Mutating a minibinder against an XRE-family helix-turn-helix domain

The target was a DNA-binding transcriptional regulator from Bacillota with an XRE-family helix-turn-helix domain.

Target sequence: MRDWLKEIRRQRGYTQEKVAELSNIQRAYYTMIESGNRNPSVSAAKAIGSALGFDWTIFFENKRNETKQNTTSAS

Starting binder sequence: MSKREIKAEIRMLARFLDREYNRSLAFIRENFSDGEEFKRNHIRLAEILEPYYAREQELLGMLEAVEAAAAAAGIDDDDQ

Structure prediction before any mutation:
């Protein structure tokens, strides 16, 4: 789950459909990227970053998942 | 291509991409602890896989078109 991407999108007031439109990619593809089910291509990362106004290379940083400690699931 | 064939190819491609990306990323994480080296290698991996992502996007567009055509034939323009 790419919560950081979801938060940026929501702060801009865009739907997933709108971001996909602005990025010229399929909506299903954007949805999978935002959910963490798909890693973006370089082309898609650049387009999304341009549409939402952030550095596209953030998609490729080595991120620690700090939020997992705050959410307990059945396991 | 039929809808069934398009879906099958999408699923096979998605499985391939998921496996190759995750295996390669795990290798990069183990071998490049520096943040800039990690990022550079991660971007290179995504560049190498670009043709496969491009094919996936093509197939998703074809599936959407086939589904839209079927919907239009079934629900297109009932008398207004």
């Amino acid at each position: 789950m790419r919560d950081w991407l979801k938060e940026i999108r929501r702060q801009r007031g865009y739907t997933q459909e709108k971001v996909a439109e602005l990025s010229n990619i399929q909506r299903a593809y954007y949805t999978m990227i935002e959910s963490g089910n798909r890693n973006p291509s370089v082309s898609a990362a650049k387009a999304i970053g341009s549409a939402l106004g952030f550095d596209w290379t953030i998609f490729f940083e080595n991120k620690r998942n700090e939020t997992k400690q705050n959410t307990t699931s059945a396991s | 291509m039929s809808k069934r064939e398009i879906k099958a190819e999408i699923r096979m491609l998605a499985r391939f991409l998921d496996r190759e990306y995750n295996r390669s990323l795990a290798f990069i994480r183990e071998n490049f602890s520096d943040g800039e080296e990690f990022k550079r290698n991660h971007i290179r991996l995504a560049e190498i896989l670009e043709p496969y992502y491009a094919r996936e996007q093509e197939l998703l567009g074809m599936l959407e078109a086939v589904e839209a055509a079927a919907a239009a034939a079934g629900i297109d323009d009932d008398d207004q």

All structures and binding effects described here were predicted by computer, and none was measured in a laboratory.

1. Tyrosine in place of Leu25, in the binder's first helix, was superior to the starting design by the score. Leucine had made no lasting contact, and tyrosine only grazed the target's Asn62. The benefit may have been indirect: binder Asp18 gained a salt bridge to target Arg38, and binder Gln57 a hydrogen bond to the backbone of target Gln26. This mutant became the best design so far.

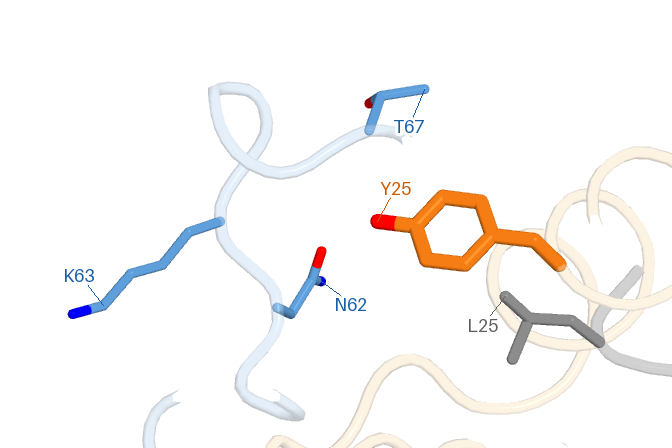
Tyrosine (new side chain, orange) in place of Leu25 (old, gray), with target Asn62, Lys63 and Thr67 in blue. These views use one predicted model apiece and draw its polar contacts as dashes; a bond that most other predictions lack is treated as absent in the text.

2. Tryptophan in place of Glu56, in the second helix, scored about level with the best design so far and was not kept. Glutamate had formed a salt bridge with target Arg38, whereas tryptophan lay against target Tyr29, Met32 and Arg38. The broader contact perhaps just offset the lost charge pair.

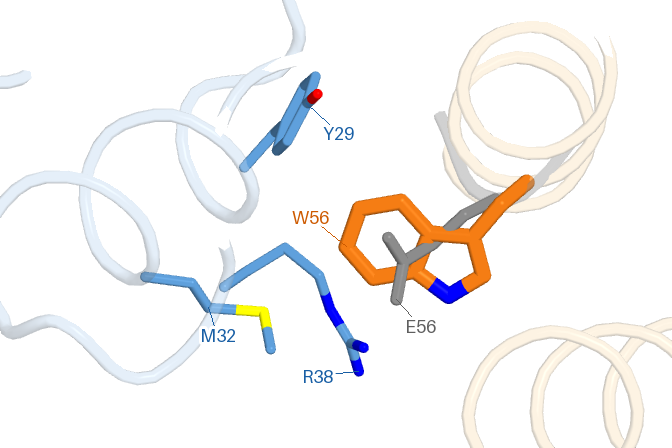
Tryptophan in place of Glu56, with target Tyr29, Met32 and Arg38.

3. With threonine in place of Leu17, in the first helix, the mutant was inferior by the score. Leucine had rested against target Arg38, while the shorter threonine made no consistent contact. Arginine has a nonpolar stretch below its charged tip, which leucine was probably better able to cover.

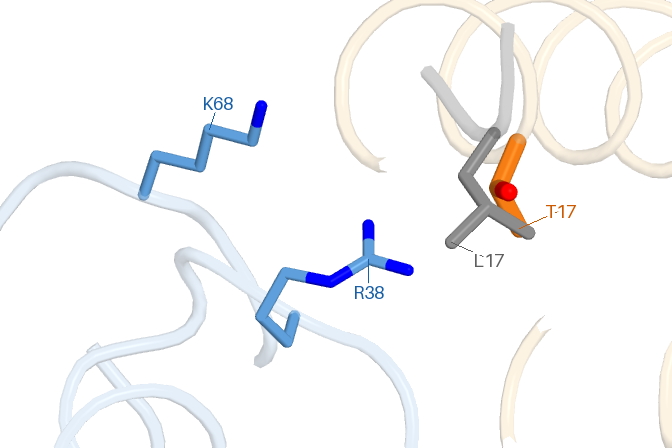
Threonine in place of Leu17, with target Arg38 and Lys68.

4. Arginine in place of Glu50, in the second helix, was far inferior by the score. Glutamate had hydrogen-bonded to target Ser43 and the backbone of target Val42. The mutant could not be placed reliably on the target, plausibly because arginine donates hydrogen bonds where glutamate had accepted them.

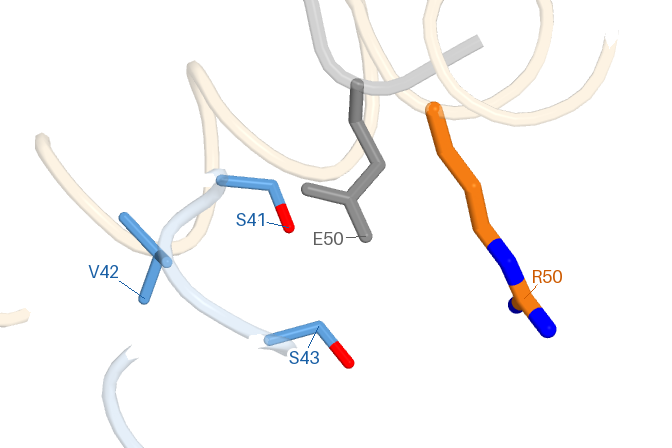
Arginine in place of Glu50, with target Ser41, Val42 and Ser43.

5. Valine in place of the binder's His42, in the second helix, proved inferior by the score. Histidine had both touched target Phe60 and hydrogen-bonded to its backbone. Valine kept the contact, but its side chain cannot form that bond, a likely cause of the decline. Elsewhere, binder Tyr53 gained contact with target Pro40, and binder Asp18 lost its salt bridge.

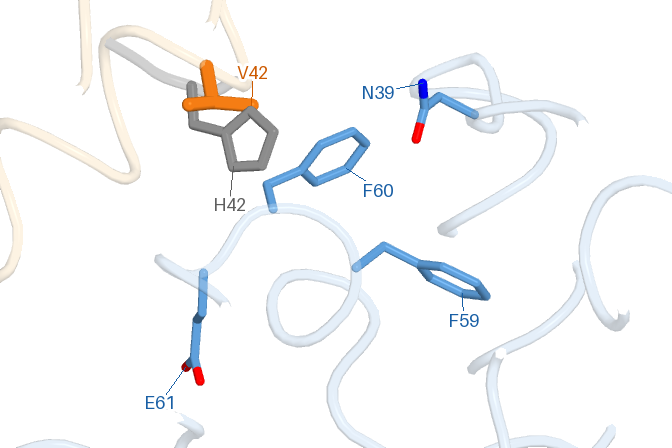
Valine in place of His42, with target Asn39, Phe59, Phe60 and Glu61.

6. Glutamate in place of His42 was also inferior by the score. It too touched target Phe60 without the backbone hydrogen bond. A new hydrogen bond from binder Tyr21 to target Asn39 did not compensate, nor did contact between binder Tyr53 and target Pro40. Two very different replacements thus suggested that histidine's bond mattered.

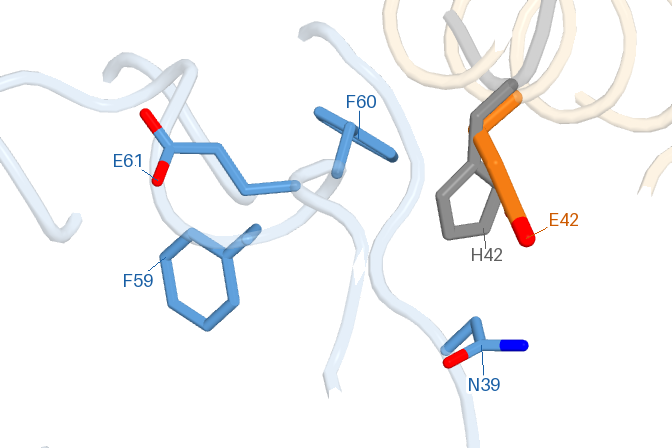
Glutamate in place of His42, with target Asn39, Phe59, Phe60 and Glu61.

7. Leucine in place of Arg29, in the first helix, left the score essentially unchanged and was not carried forward. The binder's arginine had sat near another positive charge, target Arg64, and leucine nestled against that residue instead. Binder Tyr53 gained contact with target Pro40, while binder Gln57 stopped leaning on target Gln26. Any repulsion between the arginines may have cost little.

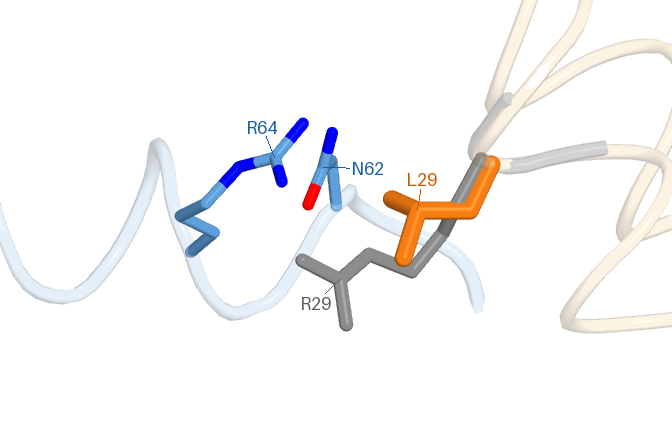
Leucine in place of Arg29, with target Asn62 and Arg64.

8. Tryptophan in place of Tyr21, in the first helix, gave a far inferior mutant by the score. Tyrosine had lain against target Asn39, and tryptophan kept that contact and added a hydrogen bond, so the local contacts did not explain the drop. Binder Asp18 lost its salt bridge to target Arg38, hinting that the larger ring disturbed its surroundings.

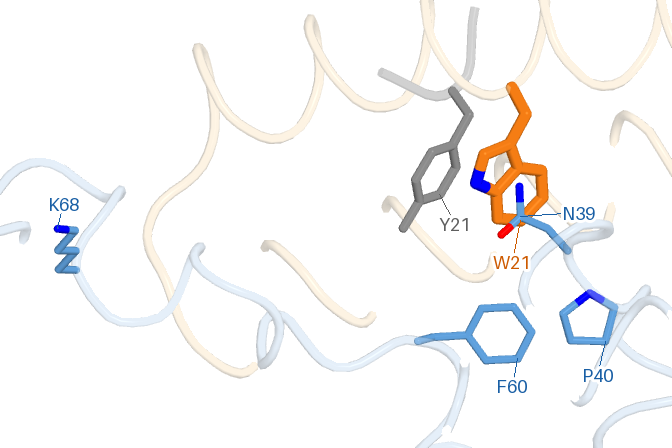
Tryptophan in place of Tyr21, with target Asn39, Pro40, Phe60 and Lys68.

9. Lysine in place of Tyr53, in the second helix, was far inferior by the score. Tyrosine had covered Arg38, Asn39 and Ser41 in a target loop and hydrogen-bonded to the backbone of Asn39. With lysine, no dependable model of the complex emerged. A flexible, positive chain was presumably a poor substitute for a flat ring beside the target's arginine.

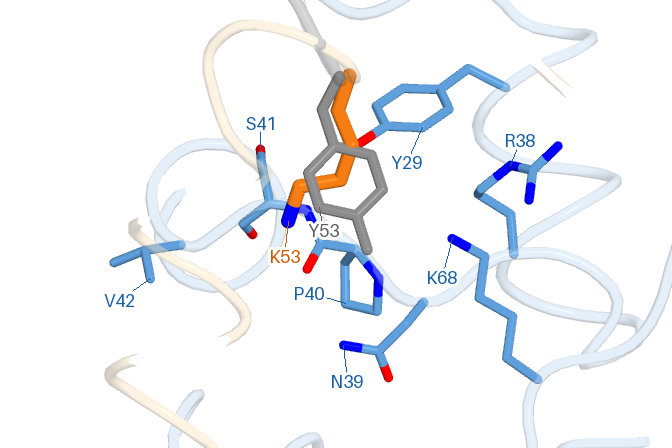
Lysine in place of Tyr53, overlaid on the earlier design's pose, with target Tyr29, Arg38, Asn39, Pro40 and Ser41.

10. Aspartate in place of Glu50 came out inferior by the score. It preserved the charge but only brushed target Ser41, without glutamate's hydrogen bonds to target Val42 and Ser43. Being one carbon shorter, it probably could not reach. Binder Asp18 also lost its salt bridge, and binder Leu60 its contact with target Gln26.

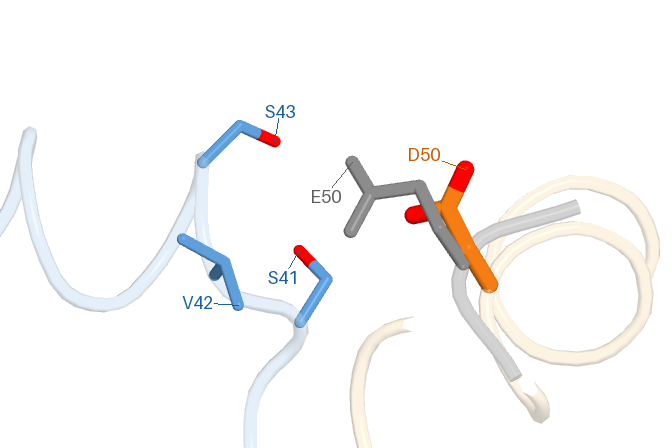
Aspartate in place of Glu50, with target Ser41, Val42 and Ser43.

11. The mutant with valine in place of Ala46, in the second helix, was inferior by the score. Alanine had touched only target Phe60. Valine reached target Ser41 and Val42 as well, but binder Asp18 lost its salt bridge. The branched side chain may have been too bulky to let the helices settle as before.

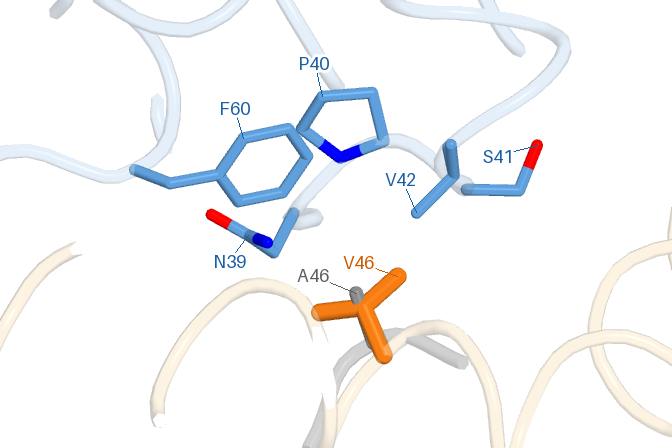
Valine in place of Ala46, with target Asn39, Pro40, Ser41, Val42 and Phe60.

12. Leucine in place of Tyr21 was far inferior by the score. Tyrosine had sat against target Asn39, but this mutant's position on the target was uncertain. With both a larger and a smaller replacement faring badly, the site seemed to prefer tyrosine's particular shape or its hydroxyl.

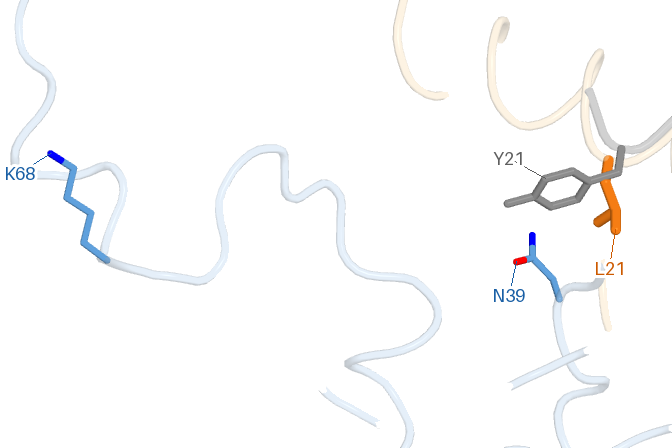
Leucine in place of Tyr21, with target Asn39 and Lys68.

13. Aspartate in place of Gln57, in the second helix, was superior by the score. Like glutamine, it touched target Ile25, Gln26 and Tyr29 and hydrogen-bonded to the backbone of Gln26, so these contacts did not explain the gain. A charged acceptor may have suited that backbone better, and binder Tyr53 also gained contact with target Pro40. Asp57 joined Tyr25 in the best design so far.

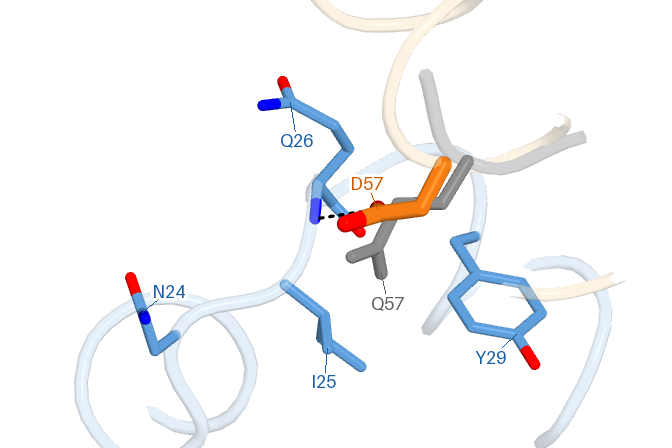
Aspartate in place of Gln57, with target Asn24, Ile25, Gln26 and Tyr29.

14. Tyrosine in place of Lys39, in the second helix, was far inferior by the score to that updated design. Lysine had rested on target Phe60, and tyrosine touched both Phe60 and target Thr57. The contacts offered no clear reason, though the ring's bulk or the lost positive charge could have contributed.

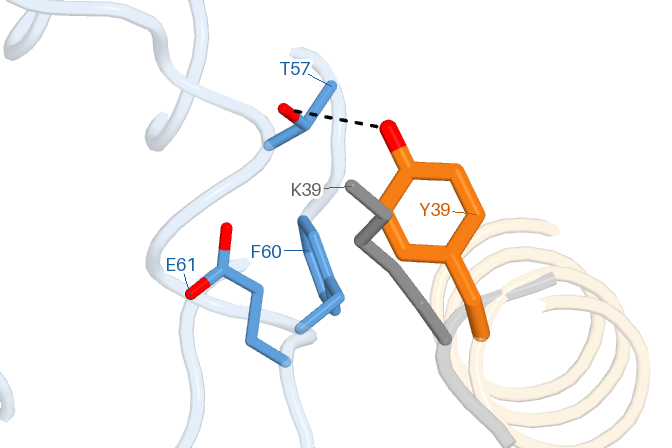
Tyrosine in place of Lys39, with target Thr57, Phe60 and Glu61.

15. With lysine in place of Glu50, the design was far inferior by the score. Where glutamate had hydrogen-bonded to target Val42 and Ser43, lysine gave no trustworthy arrangement of the two proteins. Those target residues begin a helix, where exposed backbone NH groups generally favor negative charge, which would fit the results for both lysine and arginine.

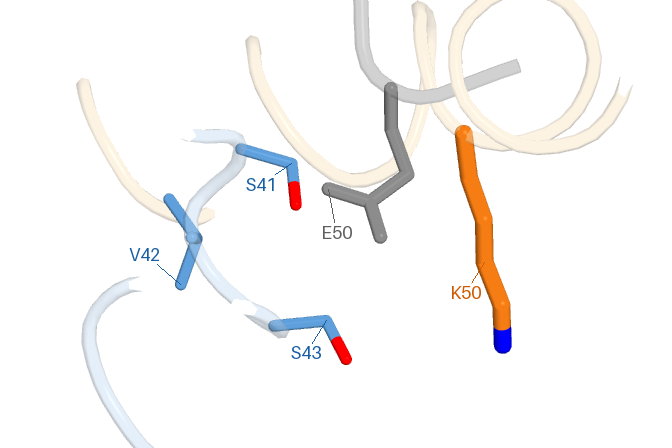
Lysine in place of Glu50, with target Ser41, Val42 and Ser43.

16. Aspartate in place of Glu50, this time in the binder carrying Asp57, was again inferior by the score. Glutamate's hydrogen bonds gave way to faint contact with target Ser41, Val42 and Ser43. This supported the idea that the position needed length as well as charge.

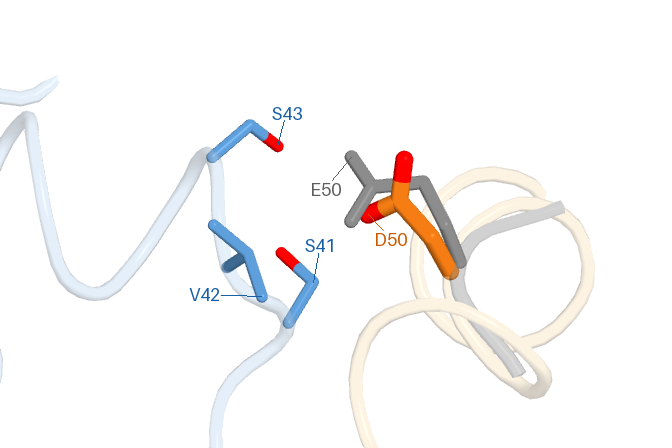
Aspartate in place of Glu50, with target Ser41, Val42 and Ser43.

The best design overall carried two mutations, tyrosine in place of Leu25 and aspartate in place of Gln57. It was far superior to the starting design by the score, and its interface was predicted with confidence.

Final binder sequence: MSKREIKAEIRMLARFLDREYNRSYAFIRENFSDGEEFKRNHIRLAEILEPYYAREDELLGMLEAVEAAAAAAGIDDDDQ

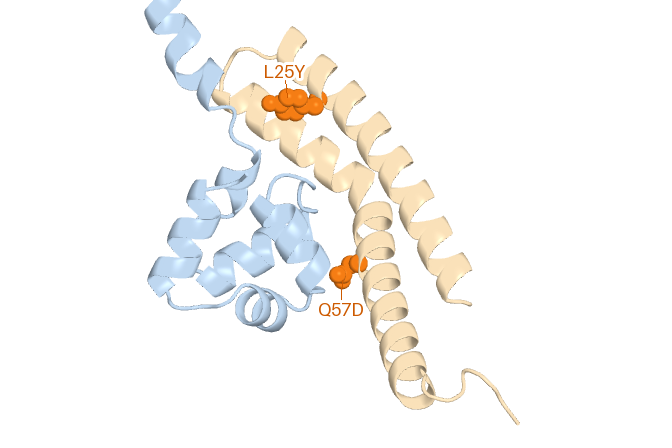
The whole final complex, with the target pale blue, the binder pale orange and the side chains that differ from the start as orange spheres.

Against this target, the predictions favored a second helix that combined close packing with hydrogen bonds to the target's backbone. Binder position 50 needed glutamate's charge and reach toward target Val42 and Ser43. Position 42 did best with histidine bonded to target Phe60, and position 57 with aspartate bonded to target Gln26. Around target Phe60, a small alanine at binder position 46 and a flexible lysine at 39 outscored their replacements.

Along the target loop from Arg38 to Ser41, the predictions favored binder tyrosines at 21 and 53. Target Arg38 was also met by binder Leu17 and by salt bridges from Asp18 and Glu56, although tryptophan served about equally at 56. At the edge of the interface, tyrosine was preferred at binder position 25, while 29 accepted arginine or leucine.

The changes to avoid, by these predictions, were positive or shorter side chains at binder position 50, loss of the hydrogen bond at 42, a short polar residue at 17, and replacement of either loop-facing tyrosine. Extra contact alone was a poor guide: bulkier residues at 21, 39 and 46 all added interactions with the target, and all were inferior by the score.